# A nanobody against a cyanobacterial Tox-PL-2 domain

This site on the Tox-PL-2 domain-containing protein from Cyanophyceae posed a mixed chemical problem. A binder had to cover aliphatic and aromatic side chains on helices, accommodate the charges beside them, and meet a loop whose backbone offered hydrogen bonds. All structures and outcomes here were computed predictions, not laboratory measurements.

Target sequence: MADQKSNEEIYKQVTKIVSGFGIFQCAECAEAVKIWLRQNRINYTHLKLTIIGRGNFILSERWDGSKNSITQNGTHYGVEVCGKVFDNLSATGLSRKDWINDFTCPSGRFNIEEIEKLEFI

Starting nanobody: EVQLVESGGGLVQPGGSLTLSCAASGFTVSTAAMAWYRQAPGKKRELVAAIFDSGLIIYMDSVKGRFTISRDNAKNSVYLQMNSLRAEDTAVYYCARGAVGPSSPMSWGQGTLVTVSS

The two are predicted to dock like this:
Amino acid sequence: MADQKSNEEIYKQVTKIVSGFGIFQCAECAEAVKIWLRQNRINYTHLKLTIIGRGNFILSERWDGSKNSITQNGTHYGVEVCGKVFDNLSATGLSRKDWINDFTCPSGRFNIEEIEKLEFI
Amino acid sequence: EVQLVESGGGLVQPGGSLTLSCAASGFTVSTAAMAWYRQAPGKKRELVAAIFDSGLIIYMDSVKGRFTISRDNAKNSVYLQMNSLRAEDTAVYYCARGAVGPSSPMSWGQGTLVTVSS
């Protein structure tokens, strides 16, 4: 198990990456995080959150208190690593449950999809 | 006002080398994440390389080992050294500054065209 990083070291590095991305850049953020994780042989799950029903906006409590949409197309991405989901909206990761519960949309319902899962060994 | 001015693009043969430069003004490059992105015709823009204010560097898989991102704080500039160029590297290359807060989104340069063709 040479070269394994602790969860806290992983979170610290992922935080540095996500902090480089702003609003409406969730896809770019996810891709940068995945590049670093893959090259360091760290497992991840790429999550896609999509509204169910009509509309194209998602609100986030942690972003601005659920005031302005964090998306232009009803879709948001996060990367789950070592039990926490990271995205462009905050510096710290959240459990998957807390990450999903941070969001609302017109129907109040979301589809959650694991669009890529990378597991080493 | 933040400005990013790319230069150094051009036509080069496969296997050749090129150095892209990004001159920054309106901020200090060492205080922000800096990145090169590229966009080929008909494709979405993709991250090529990034250097974070911490000094952490990432490269996309297809360029790792061939491209090198660097930062010169004295010249307030970021570079992309591209070696062993391939036809697949043909794209418009953009310099970008990462977000510096919730209300300060990424800033982009105008782009410089790199064409790899025999």
């Amino acid at each position: 198990m040479a070269d394994q990083k602790s969860n806290e070291e992983i979170y610290k590095q992922v935080t540095k990456i996500v902090s480089g991305f702003g609003i409406f850049q969730c896809a770019e953020c996810a891709e940068a995080v995945k590049i670093w994780l893959r090259q360091n042989r760290i497992n991840y799950t790429h999550l896609k959150l999509t509204i169910i029903g009509r509309g194209n906006f998602i609100l986030s409590e942690r972003w601005d208190g659920s005031k302005n949409s964090i998306t232009q197309n009803g879709t948001h991405y996060g990367v789950e690593v070592c039990g926490k989901v990271f995205d462009n909206l905050s510096a710290t990761g959240l459990s998957r449950k807390d990450w999903i519960n941070d969001f609302t949309c017109p129907s109040g319902r979301f589809n959650i999809e694991e669009i890529e899962k990378l597991e080493f060994i | 006002e933040v400005q990013l001015v790319e230069s150094g693009g051009g036509l080069v043969q496969p296997g050749g080398s090129l150095t892209l430069s990004c001159a920054a003004s309106g901020f200090t490059v060492s205080t922000a994440a800096m990145a090169w992105y590229r966009q080929a015709p008909g494709k979405k823009r993709e991250l090529v390389a990034a250097i974070f204010d911490s000094g952490l560097i990432i490269y996309m898989d297809s360029v790792k080992g061939r491209f090198t991102i660097s930062r010169d704080n004295a010249k307030n500039s970021v570079y992309l050294q591209m070696n062993s160029l391939r036809a697949e590297d043909t794209a418009v290359y953009y310099c970008a500054r990462g977000a510096v807060g919730p209300s300060s989104p990424m800033s982009w340069g105008q782009g410089t065209l790199v064409t790899v063709s025999s």

Numbering is sequential along each chain, not by an antibody scheme. Every mutation was in the binder, and each design was built from and compared with the baseline, the best design up to that point.

## CDR2 and the target's Lys16–Ile17 surface

Design 1, p.Phe52Tyr: a far worse predicted binder. The binder's Phe52 had rested against target Ile17, and the variant could not be placed with confidence. The added hydroxyl may have lacked room or a partner in this nonpolar contact. The starting nanobody remained the baseline.

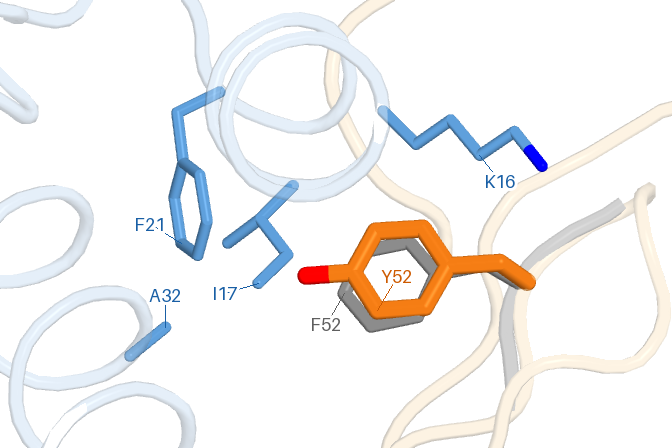
p.Phe52Tyr laid onto the baseline pose, with the old side chain gray, the new one orange, and target Lys16, Ile17, Phe21 and Ala32 blue. Throughout, dashed lines are the polar contacts of just the one model drawn; only those that persist from model to model count as bonds in the text.

After p.Ser54Asp, design 2 was predicted to hold the target far more loosely than the baseline. Serine had sat against target Lys16. Although aspartate could in principle pair with that lysine, no reliable pose emerged, and the mutation was dropped.

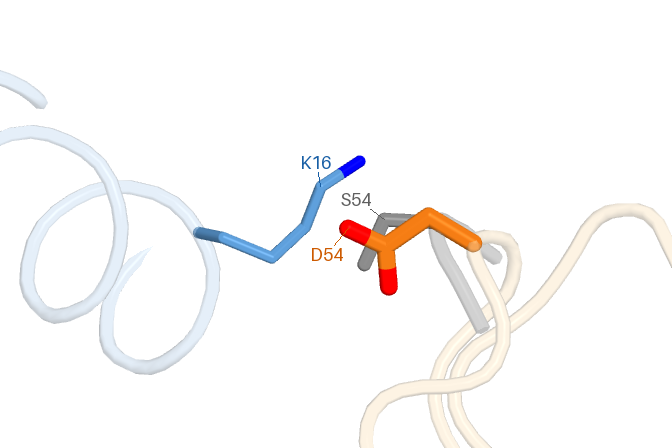
p.Ser54Asp beside target Lys16.

With p.Ser54Tyr in design 3, predicted binding fell sharply. The contact with target Lys16 gave way to an uncertain placement, so serine stayed. That both an acid and an aromatic ring fared badly suggested a need for a small residue.

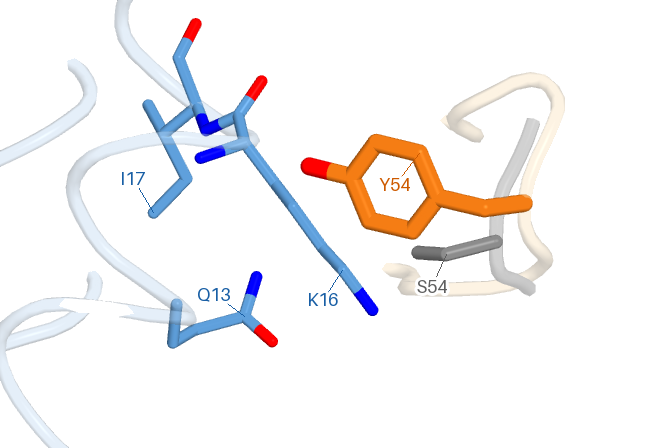
p.Ser54Tyr with target Gln13, Lys16 and Ile17.

## The binder's loops around target Gly20 and Phe21

Design 4, p.Thr31Ser, p.Ser54Thr and p.Ala99Asp: a much poorer binder in the prediction, with no dependable pose. In the baseline, binder Thr31 had no steady contact, Ser54 met target Lys16, and Ala99 lay against target Phe21 while sharing a backbone hydrogen bond with target Gly20. Burying a charge there may have been costly, but the mutations were tested, and discarded, together.

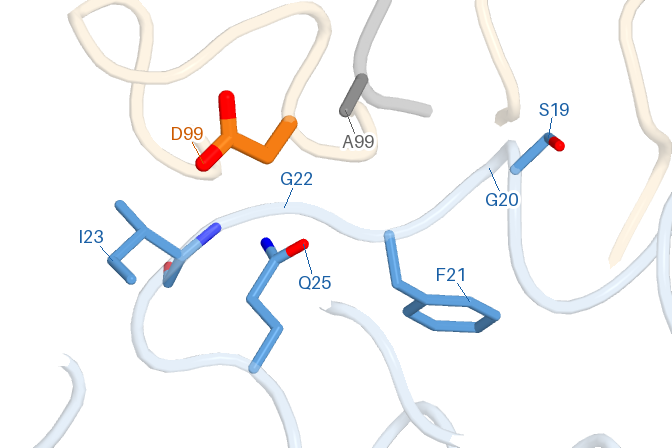
p.Ala99Asp with target Gly20, Phe21, Gly22 and Gln25.

After p.Met106Gln, design 5 had a far looser modelled grip than the baseline. Methionine had leaned on target Phe21 and Gln25, whereas the variant had no clear placement. A polar amide probably covered the aromatic ring less well than a thioether, and methionine was retained.

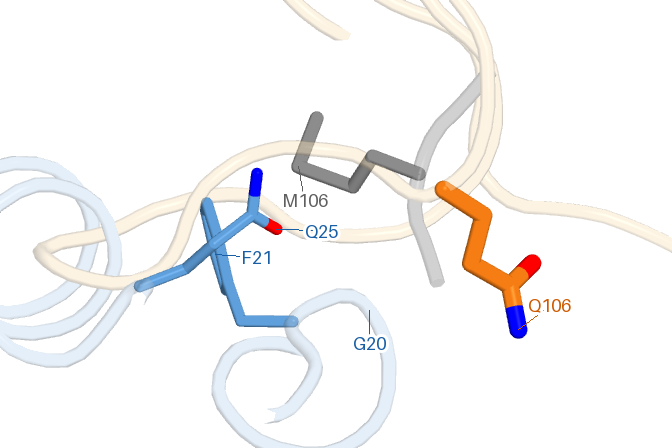
p.Met106Gln overlaid on the baseline pose, with target Gly20, Phe21 and Gln25.

## CDR1 and CDR2 along the target helices

With p.Leu56Arg in design 6, computed binding dropped steeply. Leucine had made a hydrophobic contact with target Ile17, and the variant, lacking a trustworthy pose, was set aside. A long, charged side chain plausibly suited that surface poorly.

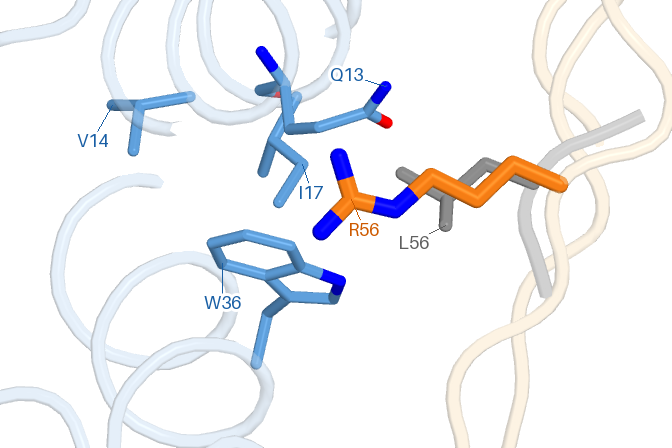
p.Leu56Arg overlaid on the baseline pose, with target Gln13, Val14, Ile17 and Trp36.

Design 7, p.Tyr59Leu: a far weaker predicted binder, also set aside. The binder's Tyr59 had hydrogen-bonded to target Gln39 through its backbone, which leucine could also supply. The contacts therefore did not explain why the pose became uncertain.

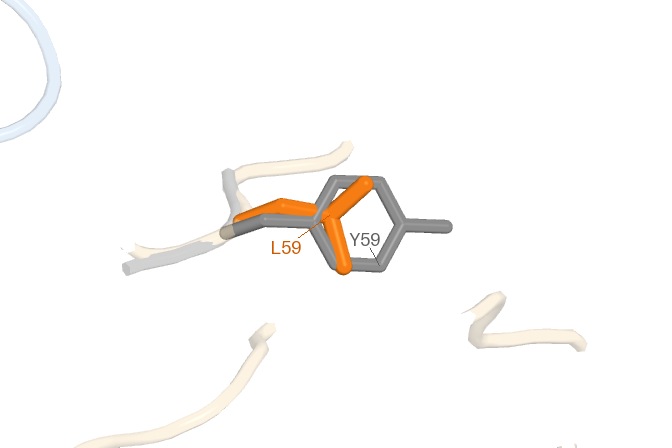
p.Tyr59Leu overlaid on the baseline pose, with no target residue near enough to draw.

After p.Ala33His, design 8 was expected to hold on more loosely than the baseline and was not kept. Alanine had only grazed target Gly20, and histidine gave no convincing pose, perhaps because its ring needed more space.

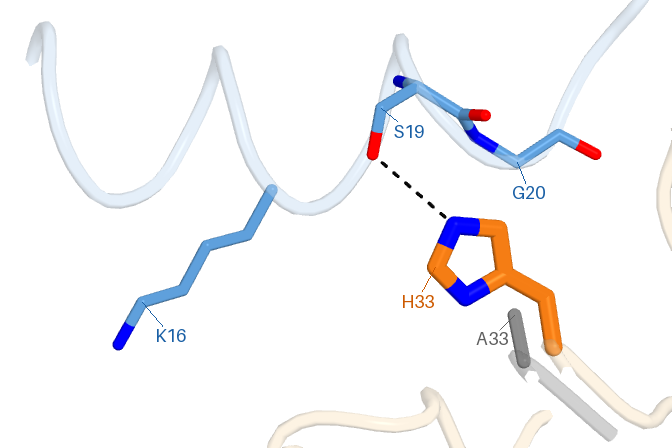
p.Ala33His near target Lys16, Ser19 and Gly20.

With p.Leu56Asp in design 9, predicted binding went far down. Leucine's contact with target Ile17 gave way to an unsettled pose, and the baseline stood. Stripping water from a carboxylate beside a hydrocarbon was likely unfavorable.

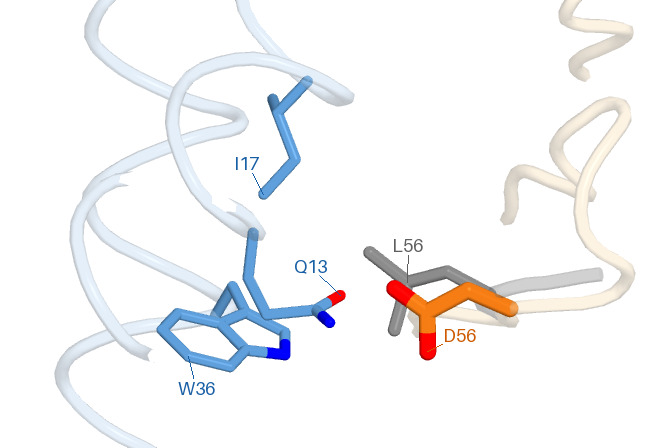
p.Leu56Asp overlaid on the baseline pose, with target Gln13, Ile17 and Trp36.

Design 10, p.Leu56Ile: a far worse modelled binder, not adopted. Even an isomer of the leucine that met target Ile17 left the placement doubtful. Hydrophobicity alone was apparently insufficient in this background, and branching may have mattered.

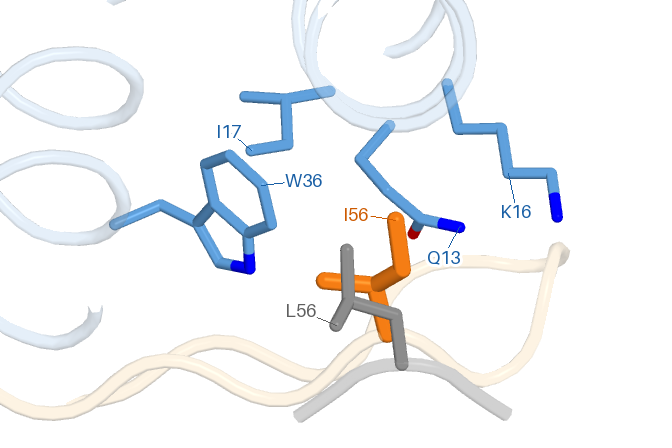
p.Leu56Ile with target Gln13, Lys16, Ile17 and Trp36.

After p.Leu56Thr, p.Tyr59Leu and p.Met106Asn, design 11 was predicted to hold far less tightly than the baseline. These binder positions had contacted target Ile17, Gln39, and Phe21 with Gln25, respectively. The variant had no credible pose and was dropped. Each position had already proved sensitive alone, so the loss could not be assigned to one.

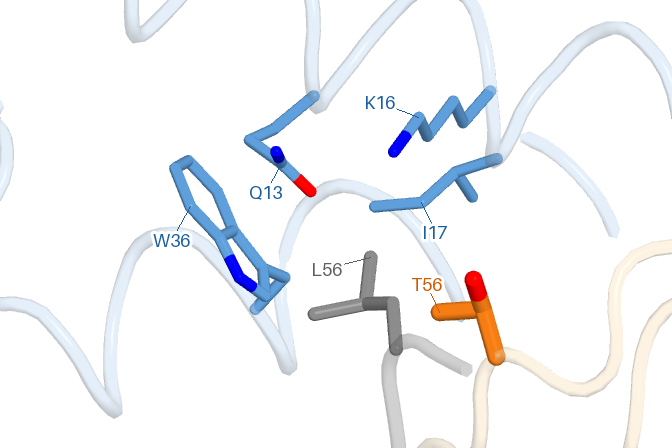
p.Leu56Thr with target Gln13, Lys16, Ile17 and Trp36.

## CDR3, the target loop and target Trp63

With p.Leu56Ile, p.Ala99Ser and p.Pro102Lys in design 12, predicted binding went up, and all three entered the baseline. Binder Ile56 reached target Gln13 and Lys16 as well as Ile17. Binder Ser99 kept alanine's contacts with target Gly20 and Phe21, adding hydrogen bonds to the target's Gly22 backbone and Gln25. Binder Lys102 lay against target Trp63, as proline had, and also hydrogen-bonded to its backbone.

Elsewhere, binder Ile58 gained contact with target Ile35, while binder Asp61 lost its hydrogen bond to target Gln39. The new donors plausibly suited the target's exposed backbone, but no single mutation could be credited. Ile56 had fared badly alone, so its effect seemed to depend on context.

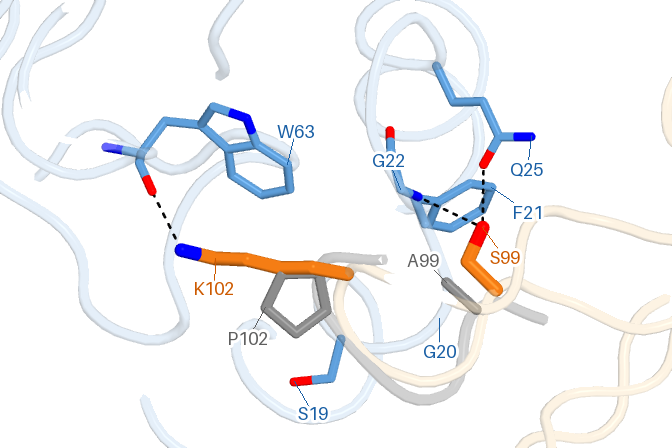
p.Ala99Ser and p.Pro102Lys with target Gly20, Phe21, Gly22, Gln25 and Trp63.

Design 13, p.Pro105Gln: a better predicted binder, and the new baseline. Proline had made no lasting contact, whereas glutamine brushed target Ile23, Phe24 and Gln25. Binder Ser99 meanwhile lost its hydrogen bond to target Gln25. Such light contacts hardly explained the gain, and removing proline's backbone constraint may have helped CDR3 settle.

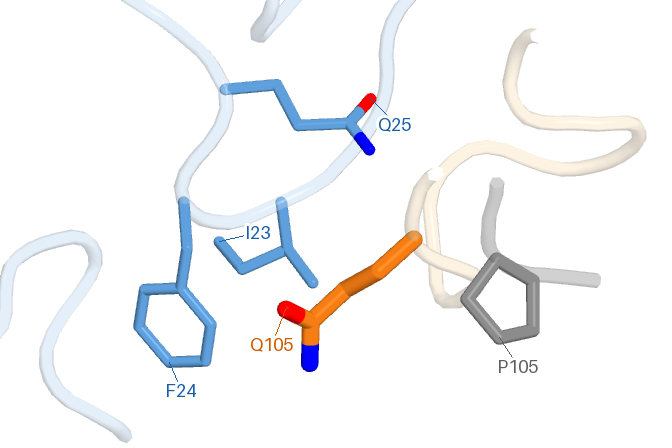
p.Pro105Gln beside target Ile23, Phe24 and Gln25.

After p.Lys102Pro, design 14 was modelled as holding more loosely than the baseline, so lysine stayed. In that baseline, binder Lys102 hydrogen-bonded to the backbones of target Val18, Phe21 and Asn88, paired backbone to backbone with target Ile23, and rested on target Trp63. Proline kept only the tryptophan contact. This reversion isolated lysine's contribution, which probably came from the ammonium group and backbone NH that proline lacks.

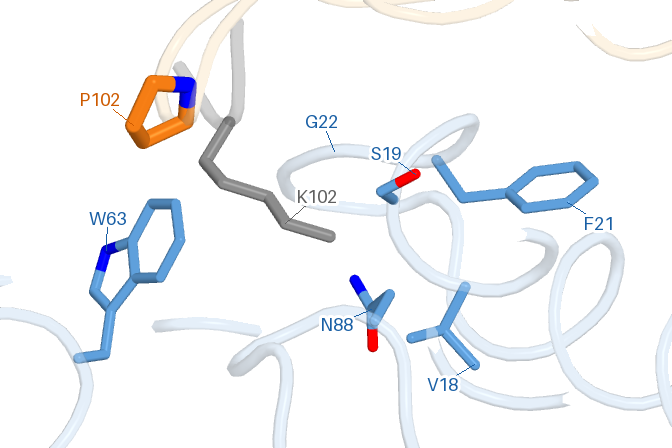
p.Lys102Pro with target Val18, Phe21, Trp63 and Asn88.

## The CDRs across the helix–loop junction

With p.Ala33Val, p.Ser54Thr and p.Gly101His in design 15, expected binding fell a long way. The binder's Ala33 and Gly101 had skimmed target Gly20 and Gly22, and its Ser54 had met target Lys16. The variant could not be reliably positioned and was discarded. Each mutation added bulk, suggesting crowding without showing where.

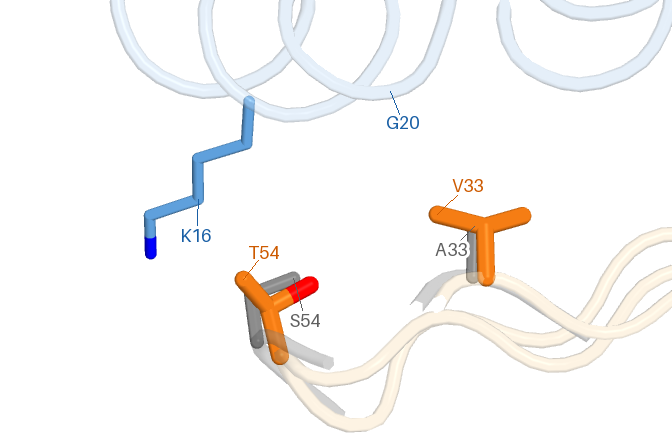
p.Ser54Thr and p.Ala33Val with target Lys16 and Gly20.

Design 16, p.Ile57Asn, p.Tyr59Phe and p.Ser99Arg: a much worse predicted binder, uncertainly placed and not kept. The binder's Ile57 had lightly touched target Gln39, its Tyr59 backbone had bonded to the same residue, and its Ser99 had fitted against target Gly20 through Gly22. Arginine may have been too large there, although its effect was not isolated.

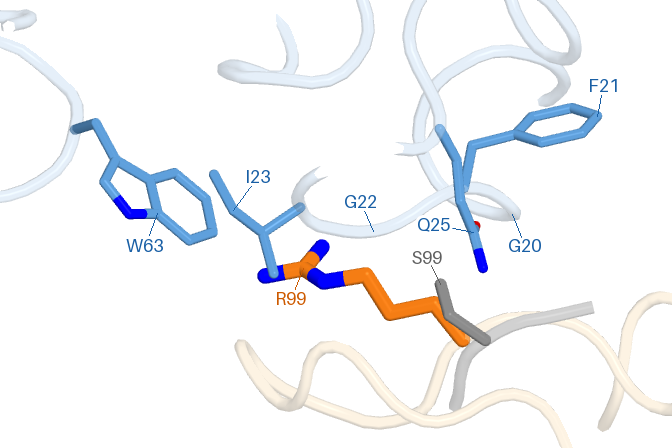
p.Ser99Arg with target Gly20, Phe21, Gly22, Gln25 and Trp63.

## The target's aromatic residues Phe21 and Trp63

After p.Phe52Tyr, now in the updated baseline, design 17 had a far weaker predicted hold. The binder's Phe52 had by then contacted both Ile17 and Phe21 of the target. Tyrosine again gave no secure pose and was dropped, consistent with a hydroxyl being unwelcome on this patch.

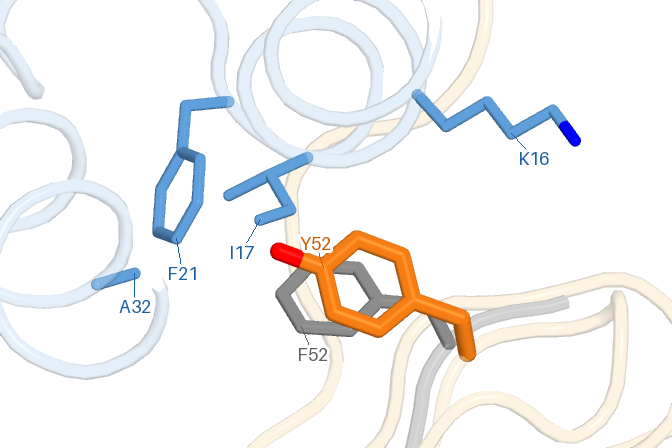
p.Phe52Tyr overlaid on the baseline pose, with target Lys16, Ile17, Phe21 and Ala32.

With p.Phe52Met in design 18, computed binding decreased greatly. Packing against target Ile17 and Phe21 gave way to an uncertain pose, and phenylalanine stayed. Since methionine is also hydrophobic, the flat, rigid ring probably mattered too.

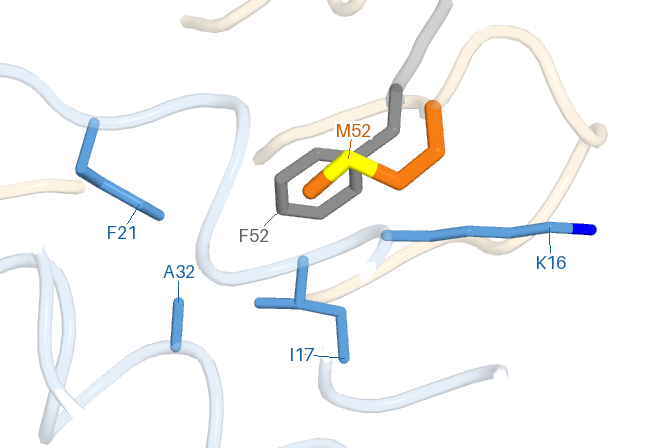
p.Phe52Met with target Lys16, Ile17, Phe21 and Ala32.

Design 19, p.Ser103Arg: a better predicted binder, carried forward. Serine had made only glancing contact with target Ile23 and Trp63. Arginine lay against that tryptophan, and binder Lys102 gained packing against target Asn88. Arginine's long chain and flat cationic head often suit an indole ring, which may explain the gain.

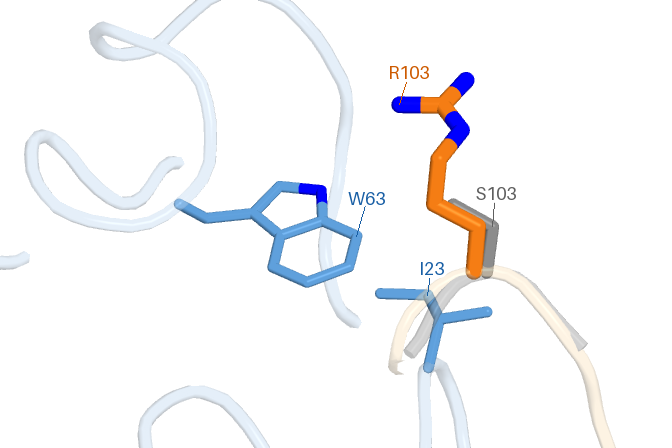
p.Ser103Arg with target Ile23 and Trp63.

## The whole interface

Design 19 was the best overall, carrying p.Leu56Ile, p.Ala99Ser, p.Pro102Lys, p.Ser103Arg and p.Pro105Gln. It was predicted to bind far better than the starting nanobody, with moderate confidence in its interface.

Final nanobody: EVQLVESGGGLVQPGGSLTLSCAASGFTVSTAAMAWYRQAPGKKRELVAAIFDSGIIIYMDSVKGRFTISRDNAKNSVYLQMNSLRAEDTAVYYCARGSVGKRSQMSWGQGTLVTVSS

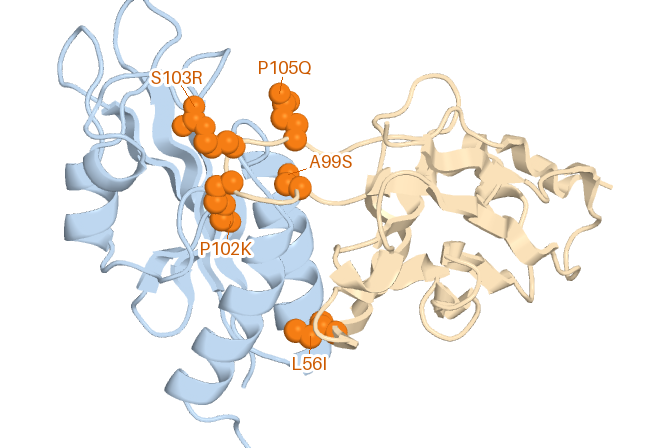
The final complex, with the target pale blue, the binder pale orange, and side chains differing from the start as orange spheres.

Against the target helices, the predictions favored nonpolar binder residues: Phe52 on target Ile17 and nearby Phe21, Ile56 on target Gln13, Lys16 and Ile17, and the unvaried Leu47 and Ile58 on target Ala32 and Ile35. Ile56 was favored only alongside the CDR3 mutations. Around these sat the binder's small Ser54 by target Lys16, its Tyr59 bonded to target Gln39, and its Asp61 salt-bridged to target Arg38.

Against the target loop, they favored hydrogen bonding from CDR3: a small Ser99 and a long Lys102 directed at the target backbone, and Gln105, which in the final model lay on target Phe24 and bonded to target Gln25. Binder Met106 and Arg103 covered target Phe21 and Trp63, respectively.

In the binder, the predictions argued against replacing Phe52 or Tyr59, charge at 56, amides at 106, proline at 102 or 105, and bulk at 33 or 54. Large or charged residues at 99 and 101 also looked unfavorable, though only combined mutations supported that.